Q: What surface does the binder cover? The target is an RNA-binding protein from Thermanaerovibrio, possibly a single domain of it.

Target: MGGLGEDVFVPGRLVWVKRGACAGRWCVVLGRDLDGRVLVADGDCRSVLRPKRKNPKHLQPSSVVIEEVARLVSGGGSLNDGRIVSLISTRVGTLGV

Starting minibinder: QADLSSLSRAERRRILELRMDQEMRELWLEDMAARRAGKADRKAYKARMRRLMRRMKKLAKEMGLDDFIDFDEEEEEEDDQ

Predicted starting complex, target first:
């Protein structure tokens, strides 16, 4: 059976917040909680140490996964707000190129 | 505006994803320029974001991908949960 419900909200996914806190900001996905909400942070409006739990309906995923974030999350590495700001800025600047 | 009816659904979705990325990039670059100039306005930026979402939802509908963007203009629920 062709189950095509792959979760686009994987760690490192670059997303745009459509509603609520941080609306209009780009964030990265840090994971999902048990209720299915997506954990996001941008290192500015929302620190990586206290990510916001967002309804996936309130996020617009991009085609980009930031590999450094994905590796740090999966490997238990430390995330840094300043680094996240830099990574987001760099990857948003190359979207759709 | 593009004649995309001969493309598969997957091809149309990929094109729409790239277009969405481009539009979001342009909006963000404008906001960055405004922030650098000390003229950033979060309310105005959110209004531009809503207009962008309306345009992209219309385009997705024209491409037969109504569920590509889950965005209701009249829905203003906050993160109460």
């Amino acid at each position: 059976m062709g189950g095509l419900g792959e979760d686009v909200f994987v760690p490192g996914r670059l997303v745009w917040v459509k509603r609520g806190a941080c609306a209009g900001r780009w964030c990265v996905v840090l994971g999902r909680d048990l209720d299915g909400r997506v954990l996001v942070a941008d290192g500015d409006c929302r620190s990586v140490l206290r990510p916001k739990r967002k309804n996936p309906k309130h996020l617009q995923p991009s085609s980009v996964v930031i590999e450094e974030v994905a590796r740090l999350v999966s490997g238990g590495g430390s995330l840094n707000d300043g680094r996240i700001v830099s990574l987001i800025s760099t990857r948003v600047g190359t979207l759709g190129v | 505006q593009a004649d995309l009816s001969s493309l598969s659904r997957a091809e149309r979705r990929r094109i729409l994803e790239l277009r969405m990325d481009q539009e979001m990039r342009e909006l963000w670059l404008e906001d960055m320029a405004a922030r650098r100039a000390g003229k950033a306005d979060r309310k105005a930026y959110k209004a531009r974001m809503r207009r962008l979402m309306r345009r992209m939802k219309k385009l997705a509908k024209e491409m037969g991908l109504d569920d590509f963007i889950d965005f209701d203009e009249e829905e203003e629920e906050e993160d109460d949960q």

A: It covers a patch of strands, loops and helix, where the target's Trp16 and Trp26 lie among basic residues such as Lys18, Arg19 and Lys57. All the structures and outcomes here are computed, not measured.

Q: How would you characterise the impact of D21E on the bound state?

A: It is predicted to be stabilised. The starting design has no reliable placement on the target, whereas Glu21, in the binder's first helix, rests against target Leu95. Glutamate keeps the charge and adds a methylene, so reach may be what helps. This becomes the working design.

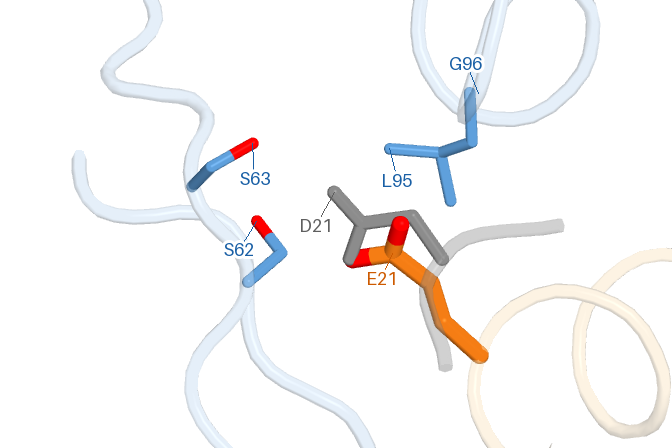
D21E near target Ser62, Ser63 and Leu95, with the old side chain gray, the new one orange and target residues blue. Here and below, any dashes link polar atoms that lie close in one sampled model; the text follows the consensus of the predictions, so the two can differ.

Q: Is the design with E21T and W28I a weaker or stronger partner for the target?

A: Much weaker, the predictions suggest. Glu21 touches target Leu95, and Trp28, on the same helix, lies against target Trp26, Ser89 and Val92. With both shortened, the binder has no dependable pose. Losing the broad indole ring could be costly, but the two effects cannot be separated.

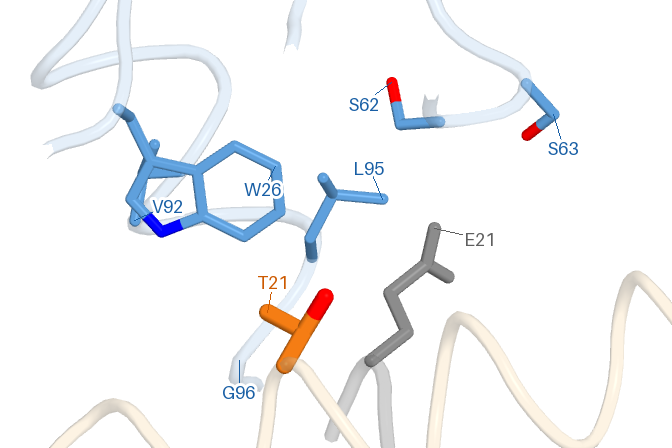
E21T with target Trp26, Ser62, Ser63 and Leu95.

Q: Tell me whether the design with E21N and F71E gains or loses affinity.

A: It loses predicted affinity. The pose again becomes uncertain, so neither the Glu21 contact with target Leu95 nor the packing of binder loop residue Phe71 against target Lys18 and Arg19 can be relied on. Either substitution could be responsible, and the working design keeps only D21E.

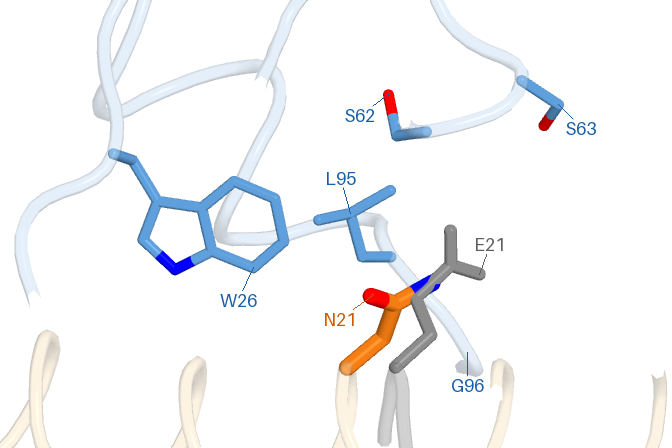
E21N with target Ser62, Ser63 and Leu95.

Q: What does M49V do to the bound state?

A: It is greatly stabilised in the prediction. In the binder's second helix, Met49 touches target Trp16 and Ala23. Valine keeps both and adds Gly24, although binder Glu73 leaves target Arg19. A compact hydrophobic side chain probably lets the helix nestle against these small residues. M49V joins the working design.

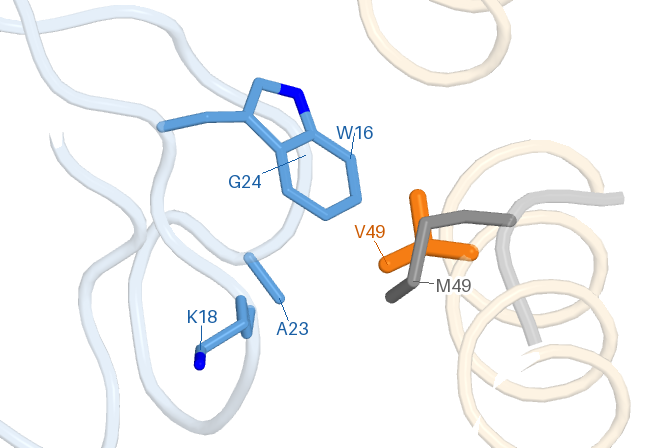
M49V with target Trp16, Ala23 and Gly24.

Q: Does Q22A make a weaker or stronger partner?

A: Apparently neither, as modelled. Gln22, in the first helix, only grazes target Leu95 and Gly96, and alanine makes no lasting contact, so there seems little to lose. Gln22 stays.

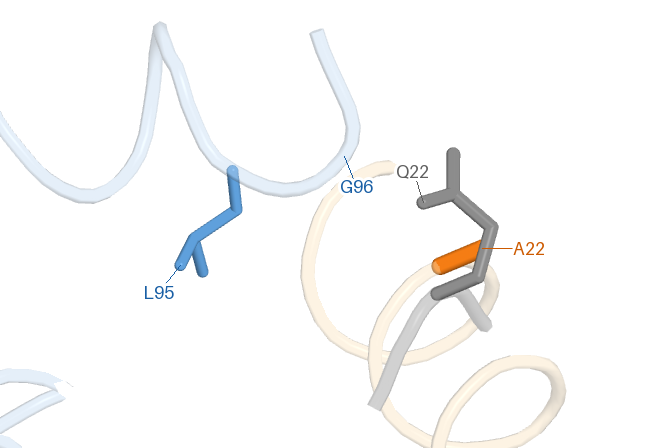
Q22A beside target Leu95 and Gly96.

Q: Does the E21R design gain or lose affinity?

A: It is predicted to lose affinity. Arginine lies against target Leu95 just as glutamate does, so the contacts don't explain the drop. Length alone seems insufficient, and the reversed charge or extra bulk may matter. Glu21 is kept.

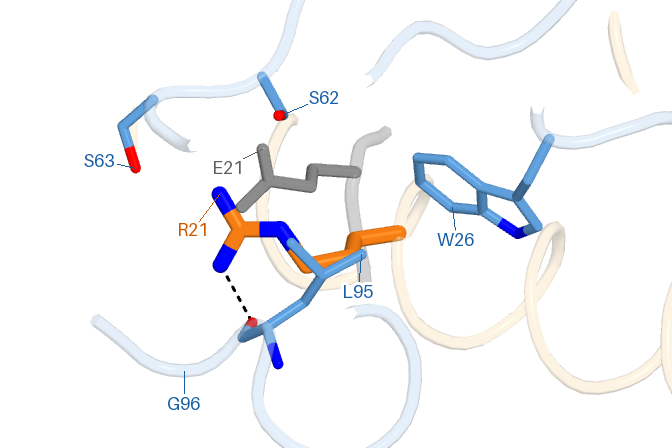
E21R with target Ser62, Ser63 and Leu95.

Q: How does F71Y affect the bound state?

A: The modelled bound state is essentially unaltered. Tyrosine keeps phenylalanine's packing against target Lys18 and Arg19 but loses His58. Elsewhere, binder Arg42 gains a hydrogen bond to the backbone of target Ala23, and binder Glu75 a salt bridge with target Lys57. These shifts may offset one another, and the working design is unchanged.

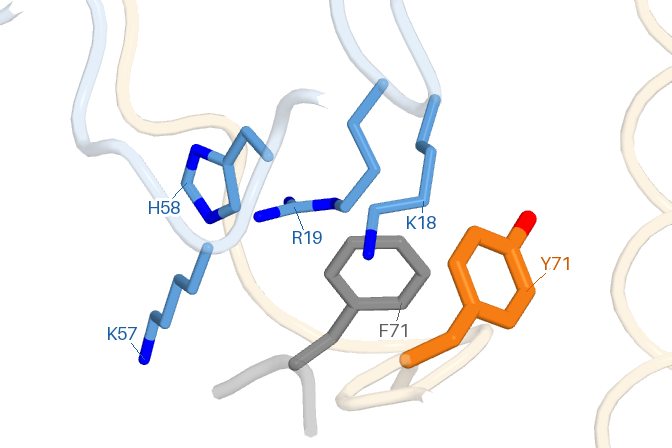
F71Y with target Lys18, Arg19 and His58.

Q: Is the D72Q design a weaker or stronger partner?

A: Weaker, it appears from the prediction. Asp72, in the binder's loop, only brushes target Arg19. Gln72 makes a backbone hydrogen bond to that residue and packs against target Lys57, while binder Phe71 loses target His58. Removing a negative charge beside this basic patch may outweigh the new contacts. Asp72 stays.

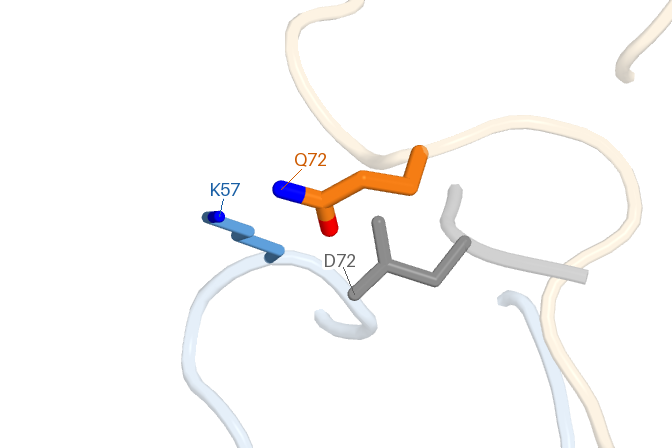
D72Q beside target Lys57.

Q: Tell me whether M20S gains or loses affinity.

A: Neither; predicted affinity is about the same. Met20, in the first helix, rests on target Gln60, while serine makes no consistent contact. That packing seems dispensable, but removing it brings no benefit, so Met20 remains.

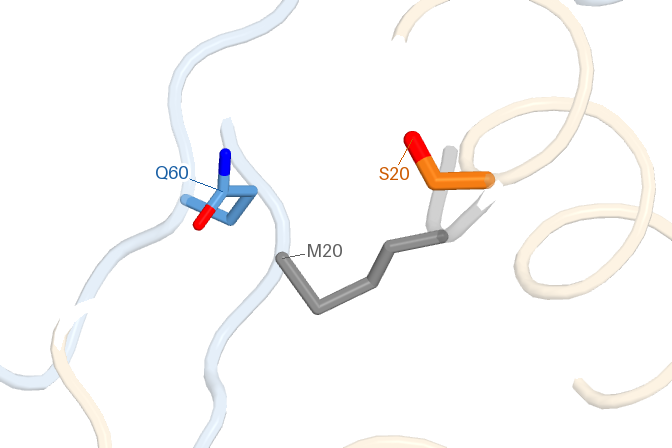
M20S beside target Gln60.

Q: How would you characterise the impact of M24F on the bound state?

A: It is predicted to be little altered. Met24, also in the first helix, packs against target Trp16 and Gln60 and has a backbone hydrogen bond with Trp26. Phenylalanine packs against all three without that bond. Binder Arg25 also loses its hydrogen bond to target Leu95, and binder Met53 loses target Trp16. The ring seems to fit with no net gain, so Met24 is retained.

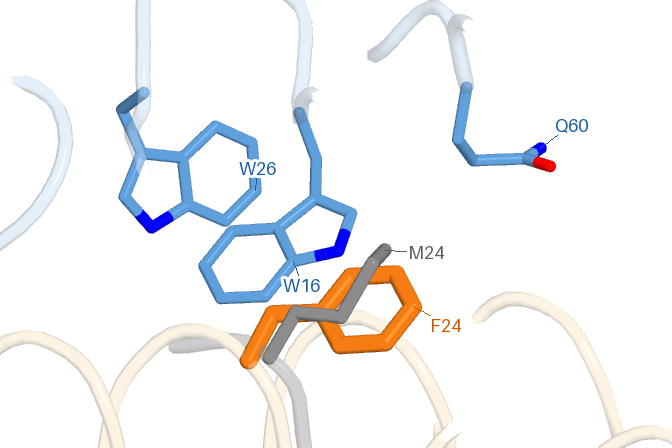
M24F with target Trp16, Trp26 and Gln60.

Q: Do E17Q and F71Y together make a weaker or stronger partner?

A: Stronger, by the predictions. In the first helix, Glu17 only skims target Gln60, whereas Gln17 hydrogen-bonds to the backbone of target Pro61. An amide can donate such a bond, which a carboxylate cannot. Tyr71 keeps target Lys18 but gives up Arg19 and His58.

Binder Glu21 now also packs against target Ser62 and bonds to the Ser63 backbone. Binder Arg25 gains packing on target Gly93 but loses its bond to Leu95, and binder Met53 leaves target Trp16. Since F71Y alone makes little difference, E17Q is the likelier cause, though it may depend on the pairing. Both enter the working design.

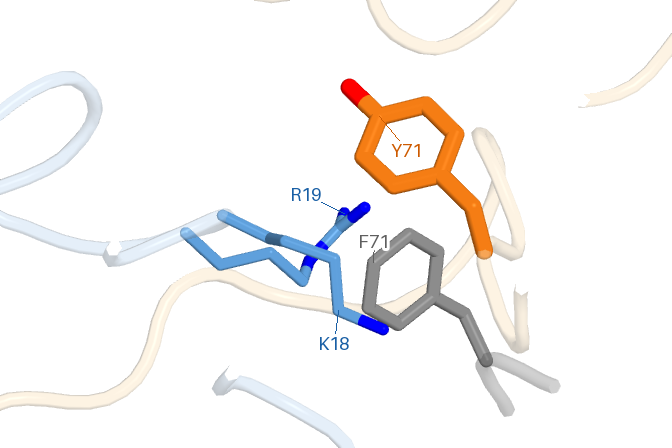
F71Y with target Lys18 and Arg19, the old binder laid onto the new pose.

Q: Does E73D gain or lose affinity?

A: Neither, as computed. Glu73, in the loop, has no persistent contact, and aspartate keeps the charge while just reaching target Arg19. Binder Tyr71 also regains Arg19, to no evident benefit. Glu73 stays.

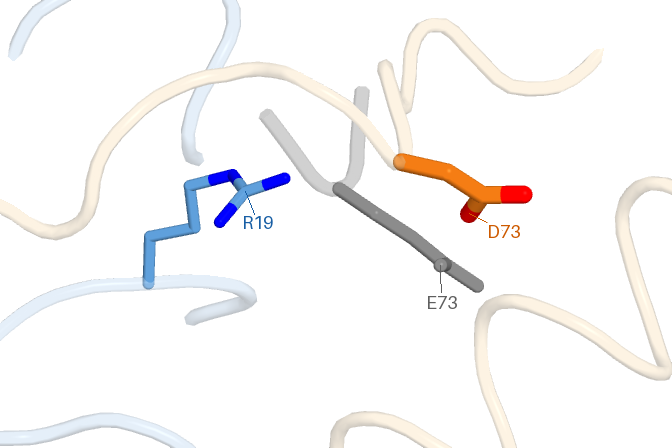
E73D beside target Arg19.

Q: What happens to the bound state with R42W and E78L?

A: It is destabilised in the model. Arg42, in the second helix, hydrogen-bonds to the backbone of target Ala21 and Ala23 and packs on Cys22, despite sitting near the like-charged target Arg25. Tryptophan merely grazes target Gly20. In the loop, leucine loses Glu78's faint touch on Gly20. Binder Lys46 also loses its bond to Gly20, while binder Glu77 gains target His58. The lost backbone bonds are a plausible cause, but neither substitution is isolated, and neither is kept.

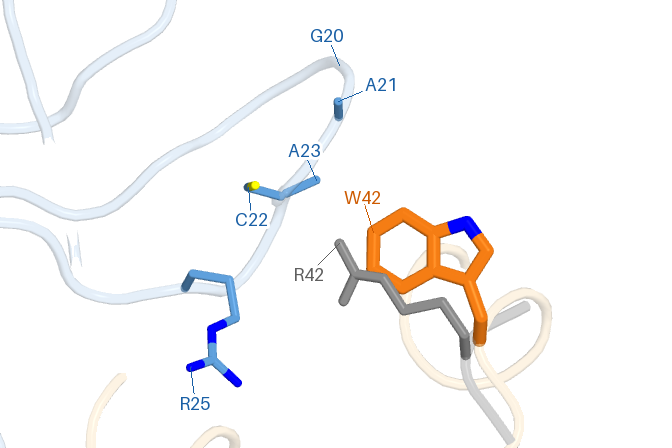
R42W with target Gly20, Ala21, Cys22, Ala23 and Arg25.

Q: Is the F68M design a weaker or stronger partner?

A: Stronger, the modelling suggests. Phe68, in the loop, scarcely meets target Gln60, while Met68 makes a backbone hydrogen bond with it. The slimmer, more flexible side chain may let the loop settle closer. F68M is carried forward.

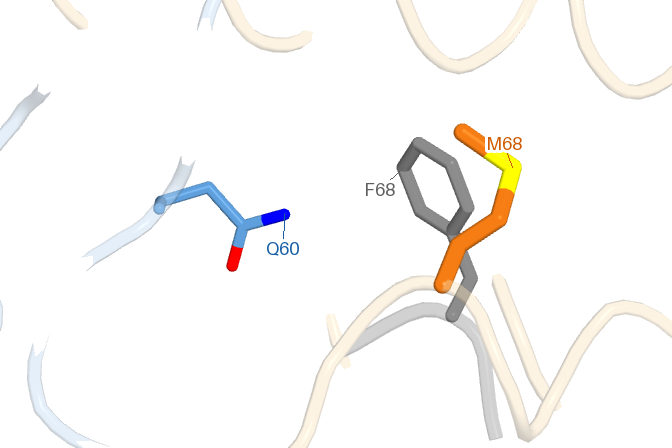
F68M beside target Gln60.

Q: Tell me whether E21T on its own gains or loses affinity.

A: It loses affinity in the prediction. Glu21 packs against target Ser62 and Leu95 and hydrogen-bonds to both the backbone and side chain of Ser63. Threonine keeps only Leu95, and binder Arg25 loses its packing on target Gly93. New contacts from binder Tyr71 and Glu75 to target Arg19 do not compensate. With aspartate and arginine also faring worse, the site seems to need both length and a carboxylate. Glu21 stays.

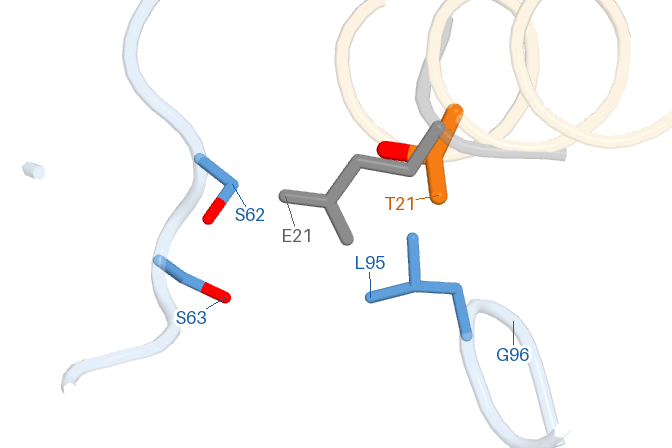
E21T with target Ser62, Ser63 and Leu95.

Q: How do E75K and Q81D affect the bound state?

A: It is predicted to be roughly unaltered. In the loop, Glu75 has a salt bridge with target Lys57, a hydrogen bond to His58 and a backbone bond to Arg19, and lysine loses them all. At the binder's end, Gln81 brushes target Lys52, while aspartate brushes Arg53 too. Binder Tyr71 regains target Arg19. The contacts don't explain why so little changes, though the acidic tail may have charge to spare. Neither substitution is adopted.

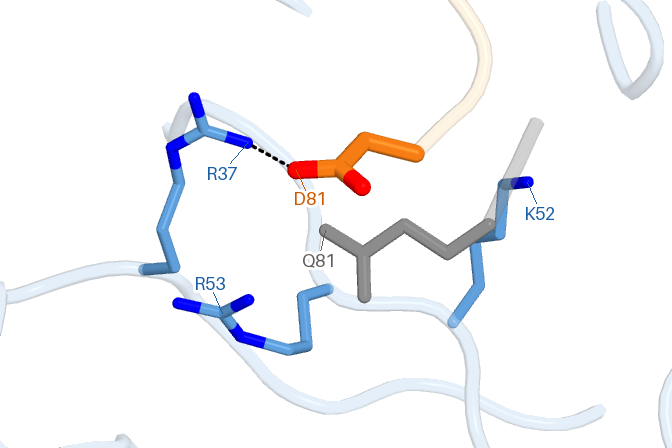
Q81D with target Arg37, Lys52 and Arg53.

Q: Is the design with L27N and M53Y a weaker or stronger partner?

A: Far weaker, as predicted. Leu27, in the first helix, packs against target Trp16, which asparagine hardly reaches. In the second helix, Met53 rests on target Lys18, and tyrosine adds Trp16 and a hydrogen bond to target Gln60. However, binder Arg42, Lys46 and Val49 lose contacts with target Ala21, Gly20 and Ala23, respectively. Poorer hydrophobic cover of Trp16, a bulky ring displacing the helix, or both could be responsible. Both substitutions are dropped.

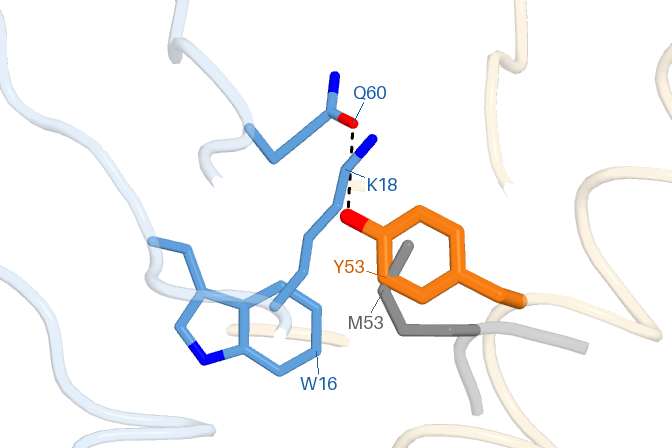
M53Y with target Trp16, Lys18 and Gln60.

Q: Which design is best overall?

A: The one carrying E17Q, D21E, M49V, F68M and F71Y. It is predicted to bind far better than the start, with a confidently modelled interface.

Final design: QADLSSLSRAERRRILQLRMEQEMRELWLEDMAARRAGKADRKAYKARVRRLMRRMKKLAKEMGLDDMIDYDEEEEEEDDQ

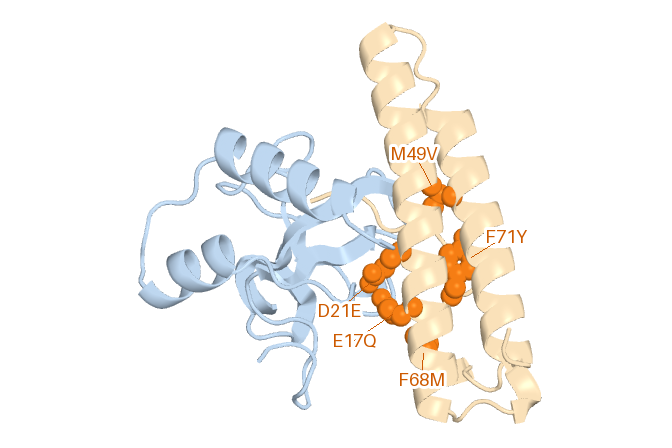
The whole final complex, with the target pale blue, the binder pale orange and the side chains that differ from the start as orange spheres.

Q: What does this target want from a binder?

A: The predictions favour hydrophobic cover for target Trp16 and Trp26, supplied by binder Met24, Leu27, Trp28 and a compact Val49. Around that core, they favour polar side chains that reach the target's backbone: binder Gln17 to Pro61, Glu21 to Ser63, Arg25 to Val92 and Gly93, and Arg42, Tyr45 and Lys46 to the stretch from Gly20 to Gly24. In the binder's loop, they favour methionine over phenylalanine at 68 and acidic residues facing the target's basic patch, notably Asp72.

Binder positions 20, 22 and 73 appear tolerant, and 24 and 71 accept the aromatic replacements tried. The predictions argue against shortening Glu21, reversing its charge or neutralising Asp72. Shrinking Trp28, making Leu27 polar and placing large rings at 42 or 53 also look risky, though each is seen only alongside another substitution.